User: The target is a Rap1a immunity protein domain-containing protein from Sphingomonadales, possibly just one domain of it.
Target sequence: MKLKVLIVLAALMGSSNLPASASDTPRFDGKALLQQCDSAEPLIAMSCWSFITGVLEGSLATSAAREEKPIICLPEVYSQRMIRDSVLAWIRLNEQYQPLSSGPLVTQAMRRQFPCNSD
Starting nanobody: QVQLVESGGGLVQAGGSLRLSCVVSGSISGIGIAGWYRQAPGKQRELVAAIFEADITDYVDSVKGRFTISKDNAKKTVYLQMNSLKPEDTADYFCNLLVKGRGEEDVWGQGTQVTVSS

Modelled complex:
């Protein structure tokens, strides 16, 4: 007669010993974005360009996923450089908004530089 | 031709609330981009809150979580709800529009005074 041993694995008592703290992290505002965009260091300048492209692609993907009209309408012929230069020109002219978060700010610059015809 | 009239300022005790209104008059196709600014005595005018097109809002850190900007396009009115007011919020508050569709011209109101007593 074989003895059956039931081994009940007790759940490991895990606790999070470290609180998350990010409240003192400087926000990525328009001034910081411009600083990246004006950098002579290629990898830093690419971060600026990638951020701007990411905001655009995210906006387009969200509108498509929701089956909504896009809020940014690119011309039939465009380049990534033209988009970036247009966005940055608007942000430089509107210095009052540079203390605000870069995501909203880039989105608004794109809406002004690339409006949709139904505006 | 576009004019802005602010209202709703006044004297309030610390911890209190006020709601500012900015009524837009004149021929515009839409409010566009609106902002609230404030100027304390001896200080430069500073942005407090903005409402962008598509109703995207953002705030400076000193007011985030306490102030809420909104707009009503049908009433051509921009609002600033100010909660948990502090003496440091004492200032003249100004509404601003960056007018949609015609030039890049800023339009300013005359301001409304907010005084927060301790």
């Amino acid at each position: 007669m074989k003895l059956k041993v039931l081994i009940v694995l007790a759940a490991l008592m895990g606790s999070s010993n470290l609180p998350a703290s990010a409240s003192d992290t400087p926000r990525f505002d328009g001034k910081a974005l411009l600083q990246q965009c004006d950098s002579a260091e290629p990898l830093i300048a690419m971060s600026c360009w990638s951020f701007i492209t990411g905001v655009l692609e995210g906006s387009l993907a969200t509108s498509a996923a929701r089956e909504e009209k896009p809020i940014i309408c690119l011309p039939e012929v465009y380049s990534q450089r033209m988009i970036r230069d247009s966005v940055l020109a608007w942000i430089r002219l509107n210095e009052q908004y540079q203390p605000l978060s870069s995501g909203p700010l880039v989105t608004q610059a794109m809406r002004r530089q690339f409006p949709c015809n139904s505006d | 031709q576009v004019q802005l009239v602010e209202s709703g300022g006044g004297l309030v005790q610390a911890g209190g609330s006020l709601r500012l209104s900015c009524v837009v008059s004149g021929s515009i196709s839409g409010i566009g981009i609106a902002g609230w600014y404030r100027q304390a005595p001896g200080k430069q005018r500073e942005l407090v809150a903005a409402i962008f097109e598509a109703d995207i809002t953002d705030y400076v850190d000193s007011v985030k979580g306490r102030f809420t900007i909104s707009k009503d396009n049908a009433k051509k009115t921009v609002y600033l709800q100010m909660n948990s007011l502090k003496p440091e919020d004492t200032a003249d508050y100004f509404c601003n529009l960056l007018v949609k569709g015609r030039g890049e011209e800023d339009v300013w109101g005359q301001g409304t005074q907010v005084t927060v007593s301790s």
Where does the nanobody sit?

Reply: It covers a helical patch bearing target W90, Q96, Y97, P104, L105, Q108, R111 and R112, plus loop residues R27, L100 and S101. The binder's CDR2 supplies much of the contact, with help from CDR1, CDR3 and the framework. Numbering is sequential along each chain, not an antibody scheme. Every structure and outcome here is a computed prediction, with no laboratory measurement behind it.

User: Taking the start as the incumbent, how does the binder edit A50→N look for binding?

Reply: Very poor; predicted binding deteriorates sharply. This CDR2 alanine rests against target Y97. Asparagine keeps that contact and reaches target L100, but binder E53 and I56 each lose some packing. A larger, polar group probably fits badly in this tight, greasy spot.

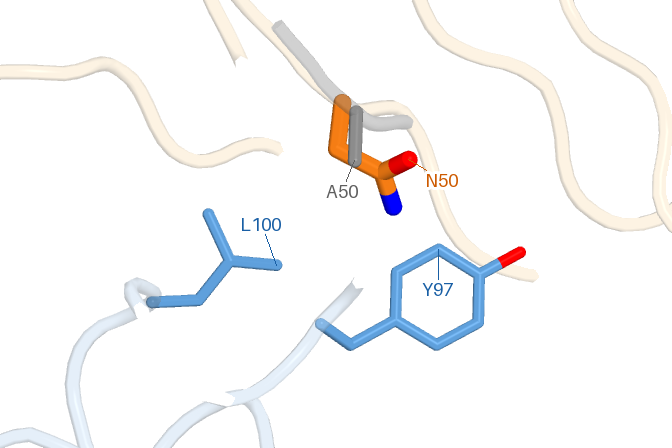
A50→N beside target Y97 and L100, with the old side chain gray, the new one orange and target residues blue. Here and below, any dashes link polar atoms that lie close in one sampled model; a bond that most other predictions lack is treated as absent in the text.

User: What's the binding verdict on L98→F?

Reply: Unfavorable: weaker predicted binding. In CDR3, L98 makes a backbone hydrogen bond to target R112. Phenylalanine loses it and only grazes target Y97 and R112, while binder I33 leaves target W90. The rigid ring may be hard to seat here.

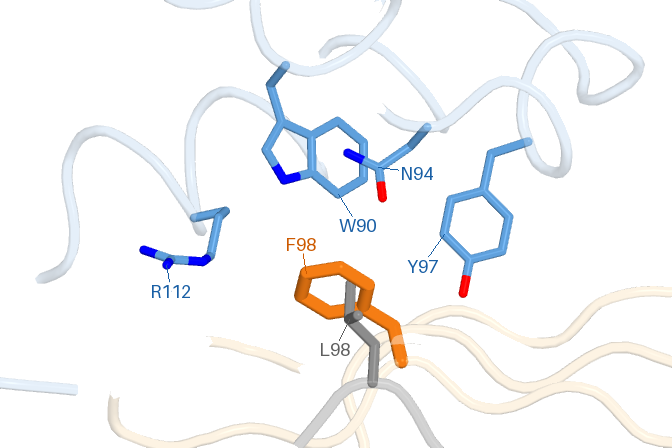
L98→F with target W90, Y97 and R112.

User: Is this binder improved by E53→W + L98→Y?

Reply: It appears not; modelled binding worsens. In CDR2, E53 forms salt bridges with target R111 and R112 and hydrogen bonds with Q108. Tryptophan trades these for packing against target I71 and R111. The new tyrosine hydrogen-bonds to target W90 and R112, and the pose shifts. Losing the charge pairing is a plausible cost, but the edits can't be separated.

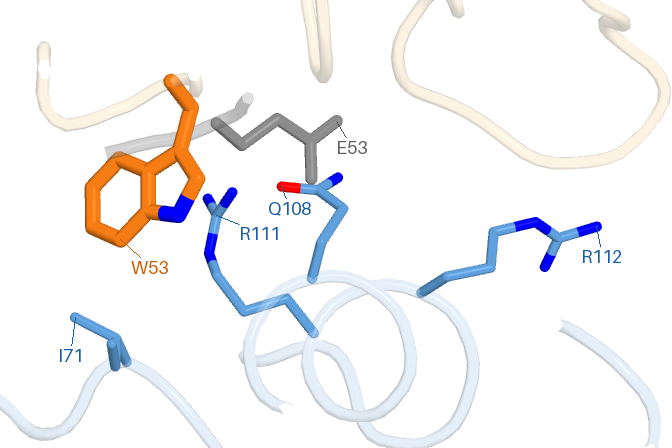
E53→W with target I71, Q108, R111 and R112.

User: How does F52→N look?

Reply: Very poor, with a large predicted loss. This CDR2 ring nestles among target Y97, L100, P104, L105 and Q108. With asparagine, no reliable binding arrangement emerges, presumably because a small amide can't cover that largely hydrophobic surface.

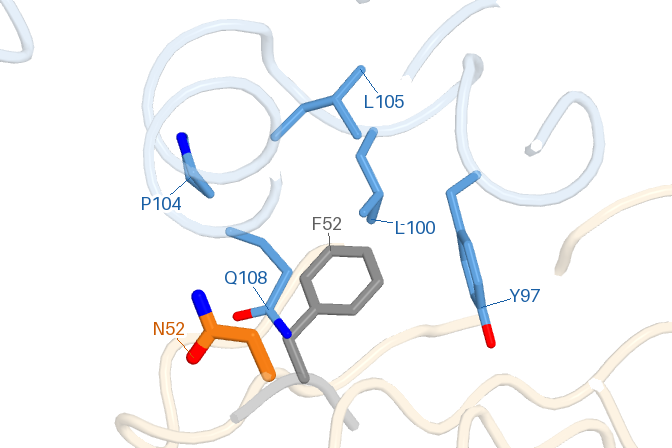
F52→N with target Y97, L100, P104, L105 and Q108.

User: What's the verdict on I33→S + I56→S?

Reply: Strongly unfavorable: much weaker predicted binding. I33 in CDR1 lies against target W90, Y97, Q108 and R112, and I56 in CDR2 against target P104 and T107. With serines, the nanobody's placement becomes uncertain. Lost hydrophobic bulk is the likely cause, though either isoleucine could matter more.

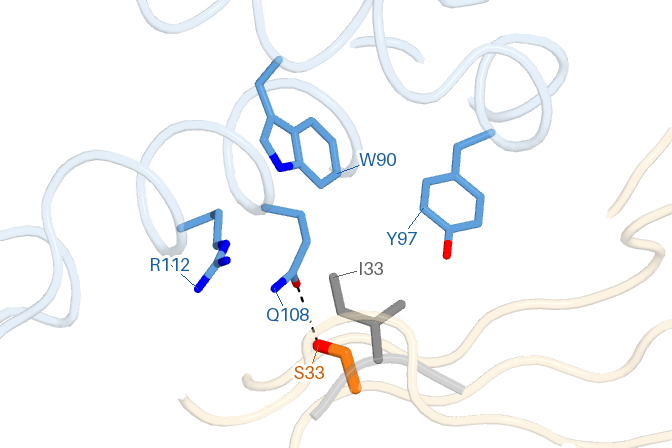
I33→S with target W90, Y97, Q108 and R112.

User: Is the binder improved by F52→A?

Reply: It appears not; predicted binding falls steeply. Again no dependable complex forms to replace the ring's contacts around target P104 and L105. Alanine is nonpolar, so this suggests the position needs size as well as hydrophobicity.

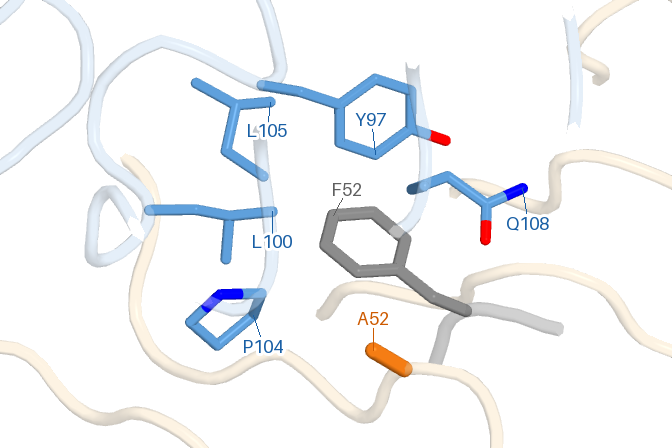
F52→A with target Y97, L100, P104, L105 and Q108.

User: How does D58→Y look?

Reply: Very poor; computed binding is far weaker. This CDR2 aspartate pairs with target R27, leans on target L100, and hydrogen-bonds to both the backbone and side chain of target S101. The tyrosine design has no trustworthy pose. A bulky, neutral ring probably can't stand in for a compact carboxylate.

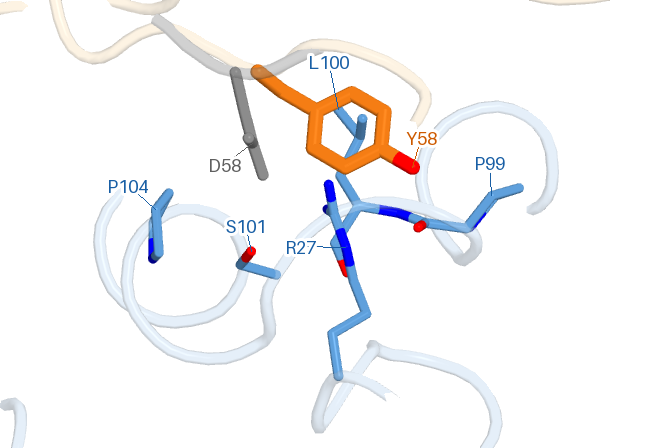
D58→Y, laid onto the earlier design's pose, with target R27, L100 and S101.

User: What's the verdict on L98→N + K100→L?

Reply: Favorable: stronger predicted binding, making this the incumbent. N98 keeps the backbone hydrogen bond to target R112 and adds one from its side chain. Also in CDR3, K100 scarcely reaches that arginine, whereas leucine packs against it. Removing a positive charge near an arginine may help too, but the credit belongs to the pair.

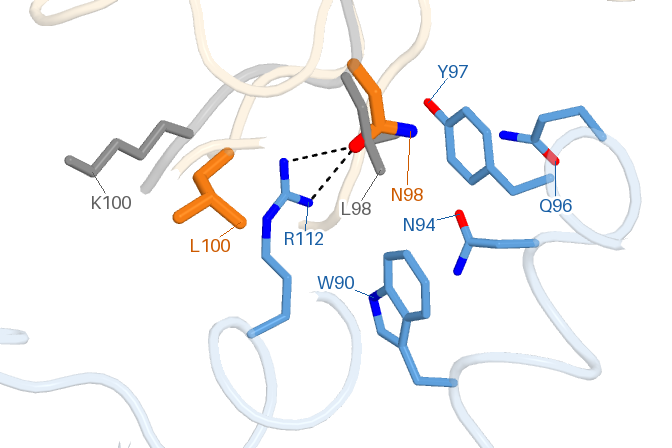
L98→N + K100→L with target W90, Y97 and R112.

User: Is the binder improved by A54→D?

Reply: It appears so; predicted binding strengthens, and the incumbent now carries D54. The CDR2 alanine packs against target R111, yet aspartate only brushes it and forms no salt bridge. The pose shifts: binder I33 leaves target W90 and R112 for L100, and framework Y37 hydrogen-bonds to the backbone of target Q96. Longer-range attraction to the arginines might contribute, but the local contacts don't explain the gain.

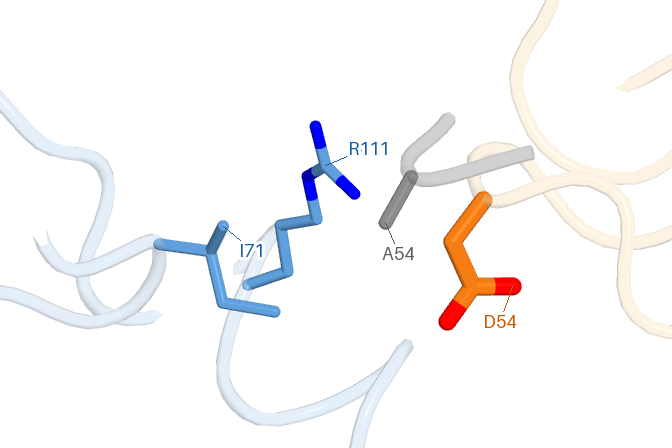
A54→D with target I71 and R111.

User: How does L97→R look?

Reply: Very poor; modelled binding drops heavily. This CDR3 leucine only grazes target Y97, and arginine makes no lasting contact. Binder I33, E53 and L100 all lose packing, so the leucine may support the loops from within. Added positive charge could also be unwelcome near the target's arginines.

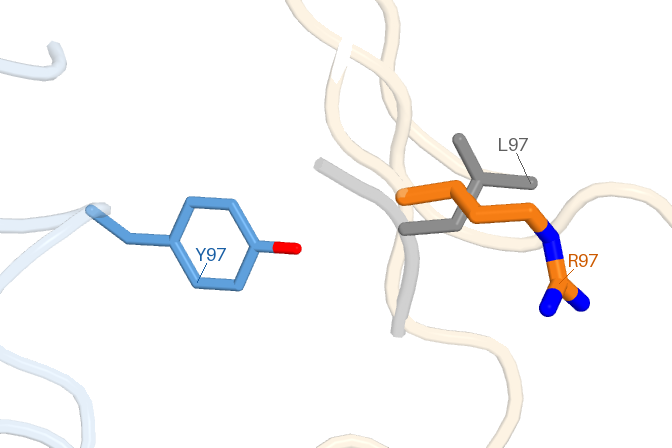
L97→R with target Y97.

User: What's the verdict on N98→L?

Reply: Indifferent: no real predicted change, so N98 stays. In the shifted pose, the asparagine packs against target Y97 and bonds to it through the backbone. Leucine keeps both contacts and also reaches target W90 and R112. This reversion hints that K100→L drove the earlier gain, though the pose has since changed.

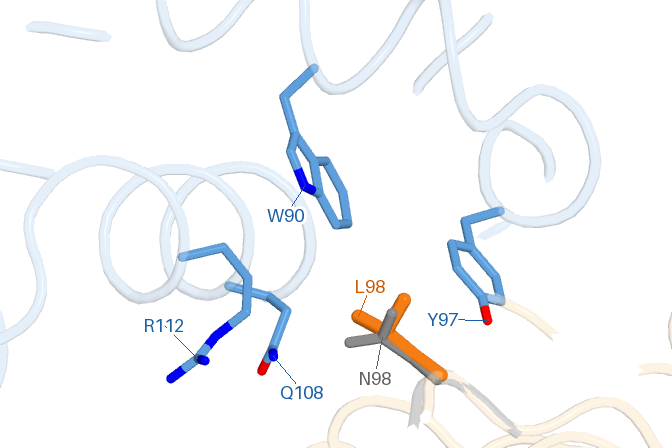
N98→L with target W90, Y97 and R112.

User: Is the binder improved by F52→L + L100→H?

Reply: It appears not; predicted binding worsens. Leucine at 52 holds on to target P104 but gives up target L100, L105 and Q108. Histidine at binder position 100 has little contact with target R112, where leucine packs well. Both edits thin the packing, so neither can take the blame alone.

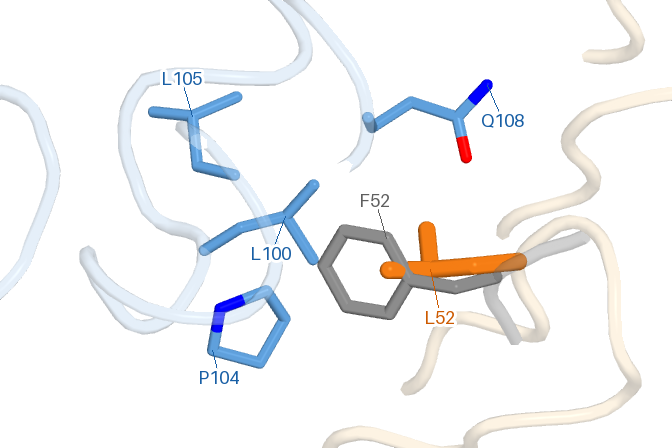
F52→L with target L100, P104, L105 and Q108.

User: How does G101→A look?

Reply: Promising: predicted binding improves, and this becomes the incumbent. The CDR3 glycine has no stable contact, while alanine makes a backbone hydrogen bond to target R112 and packs against target D119. Binder N98 and V99 gain hydrogen bonds to target Q108, as E53 loses one. Alanine restricts backbone motion, which may settle the loop against the target.

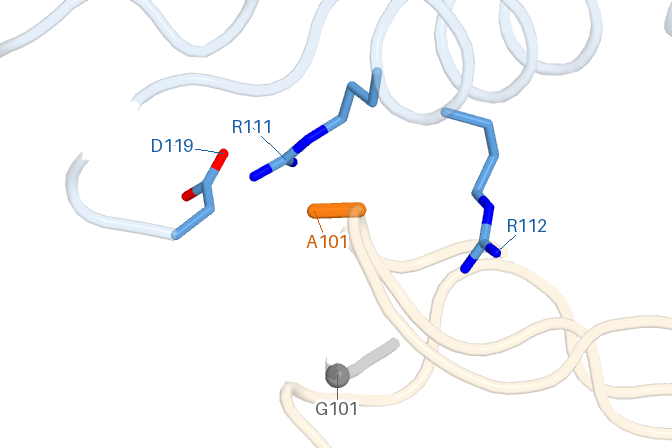
G101→A, with the old binder laid onto the new pose, beside target R111, R112 and D119.

User: What's the verdict on F52→Y?

Reply: Indifferent: computed binding is about the same, and F52 stays. Tyrosine keeps target P104 and L105, exchanges target L100 for Q108, and hydrogen-bonds to the backbone of L105. Binder V99 loses its bond to target Q108. The aromatic ring seems to be what counts, with the hydroxyl merely tolerated.

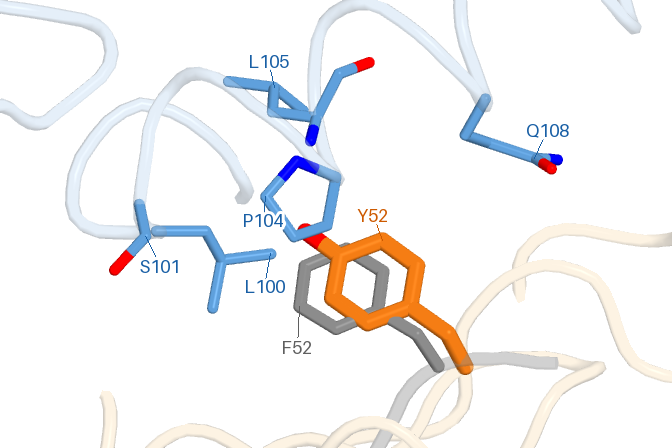
F52→Y with target L100, P104, L105 and Q108.

User: Is the binder improved by L100→N?

Reply: It appears not; predicted binding weakens. The binder's leucine now packs against target R111, while asparagine just skims target R112. Binder N98 and V99 also lose their bonds to target Q108. A nonpolar side chain probably suits the hydrocarbon stem of an arginine and helps hold CDR3 in place.

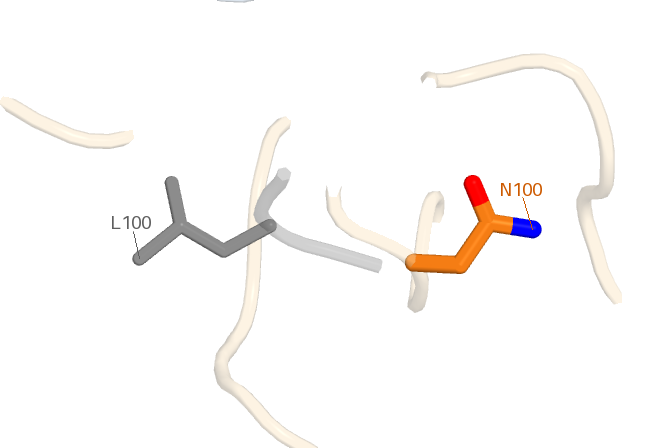
L100→N, with the old binder laid onto the new pose and no target residue near enough to draw.

User: How does D58→G look?

Reply: Very poor; predicted binding deteriorates greatly. The salt bridge to target R27 and the hydrogen bonds to target S101 vanish. Glycine makes only glancing contact with target L100 and P104, and the nanobody binds in a different pose. Since both a larger and a smaller residue fare badly, the carboxylate itself seems to be an anchor.

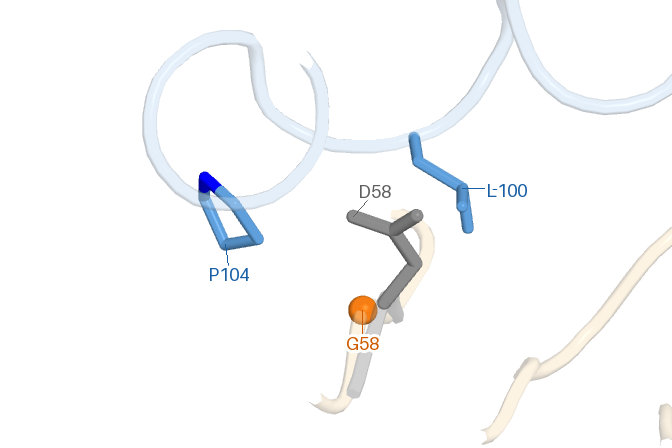
D58→G, with the old binder laid onto the new pose, beside target L100 and P104.

User: What's the verdict on N98→M?

Reply: Indifferent: little predicted change, so the incumbent stands. Asparagine here packs against target W90 and Y97 and hydrogen-bonds to target Q108. Methionine lacks that bond but packs against all of them and R112. Binder V99, R102 and G103 each lose a hydrogen bond, which may cancel the extra packing.

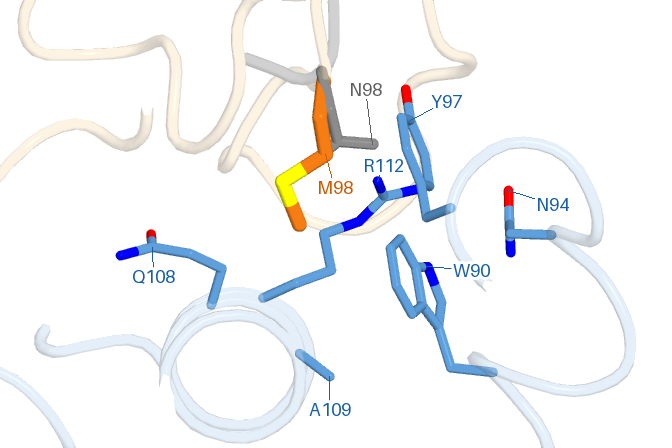
N98→M with target W90, Y97, Q108 and R112.

User: Is the binder improved by N98→V?

Reply: It appears not; modelled binding is far weaker. Valine keeps only target Y97, the pose shifts, and binder V99 loses its backbone bonds to target Q108 and R112. Unlike asparagine, leucine and methionine, valine branches right beside the backbone, so it may distort the loop while falling short of target W90.

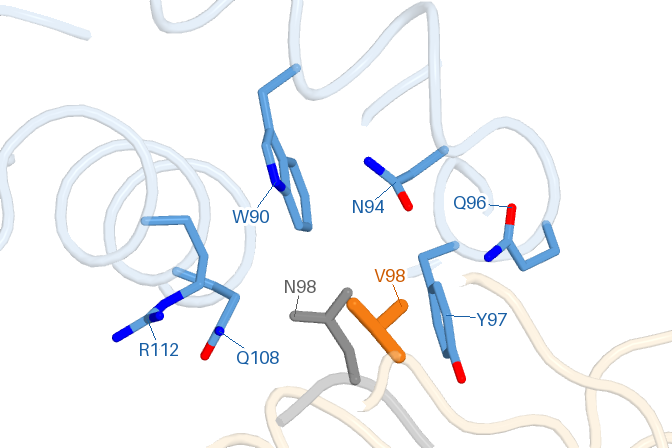
N98→V with target W90, Y97, Q108 and R112.

User: Which design is best overall?

Reply: The one carrying A54→D + L98→N + K100→L + G101→A. It is predicted to bind far better than the start, with a confidently modelled interface.
Its sequence: QVQLVESGGGLVQAGGSLRLSCVVSGSISGIGIAGWYRQAPGKQRELVAAIFEDDITDYVDSVKGRFTISKDNAKKTVYLQMNSLKPEDTADYFCNLNVLARGEEDVWGQGTQVTVSS

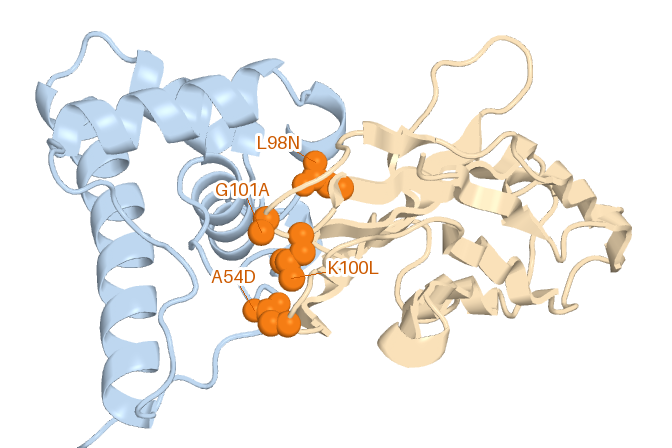
The final complex, with the target pale blue, the binder pale orange and side chains that differ from the start as orange spheres.

User: What does this target want from a binder?

Reply: The predictions favor an aromatic ring at binder position 52, over target P104 and L105, and aspartate at 58, facing target R27 and S101. They favor keeping the small alanine at 50 and leucine at 97. The isoleucines at 33 and 56 and the glutamate at 53, which pairs with target R111, also look worth keeping, though they are changed only in paired edits.

Near the target's arginines, the predictions favor aspartate at binder position 54, leucine at 100 and alanine at 101, with CDR3 backbone bonds to target Q108 and R112. Binder position 98 accepts asparagine, leucine or methionine. They argue against valine or phenylalanine there, small side chains at 52, giving up the carboxylate at 58, and asparagine at 50 or 100 or arginine at 97.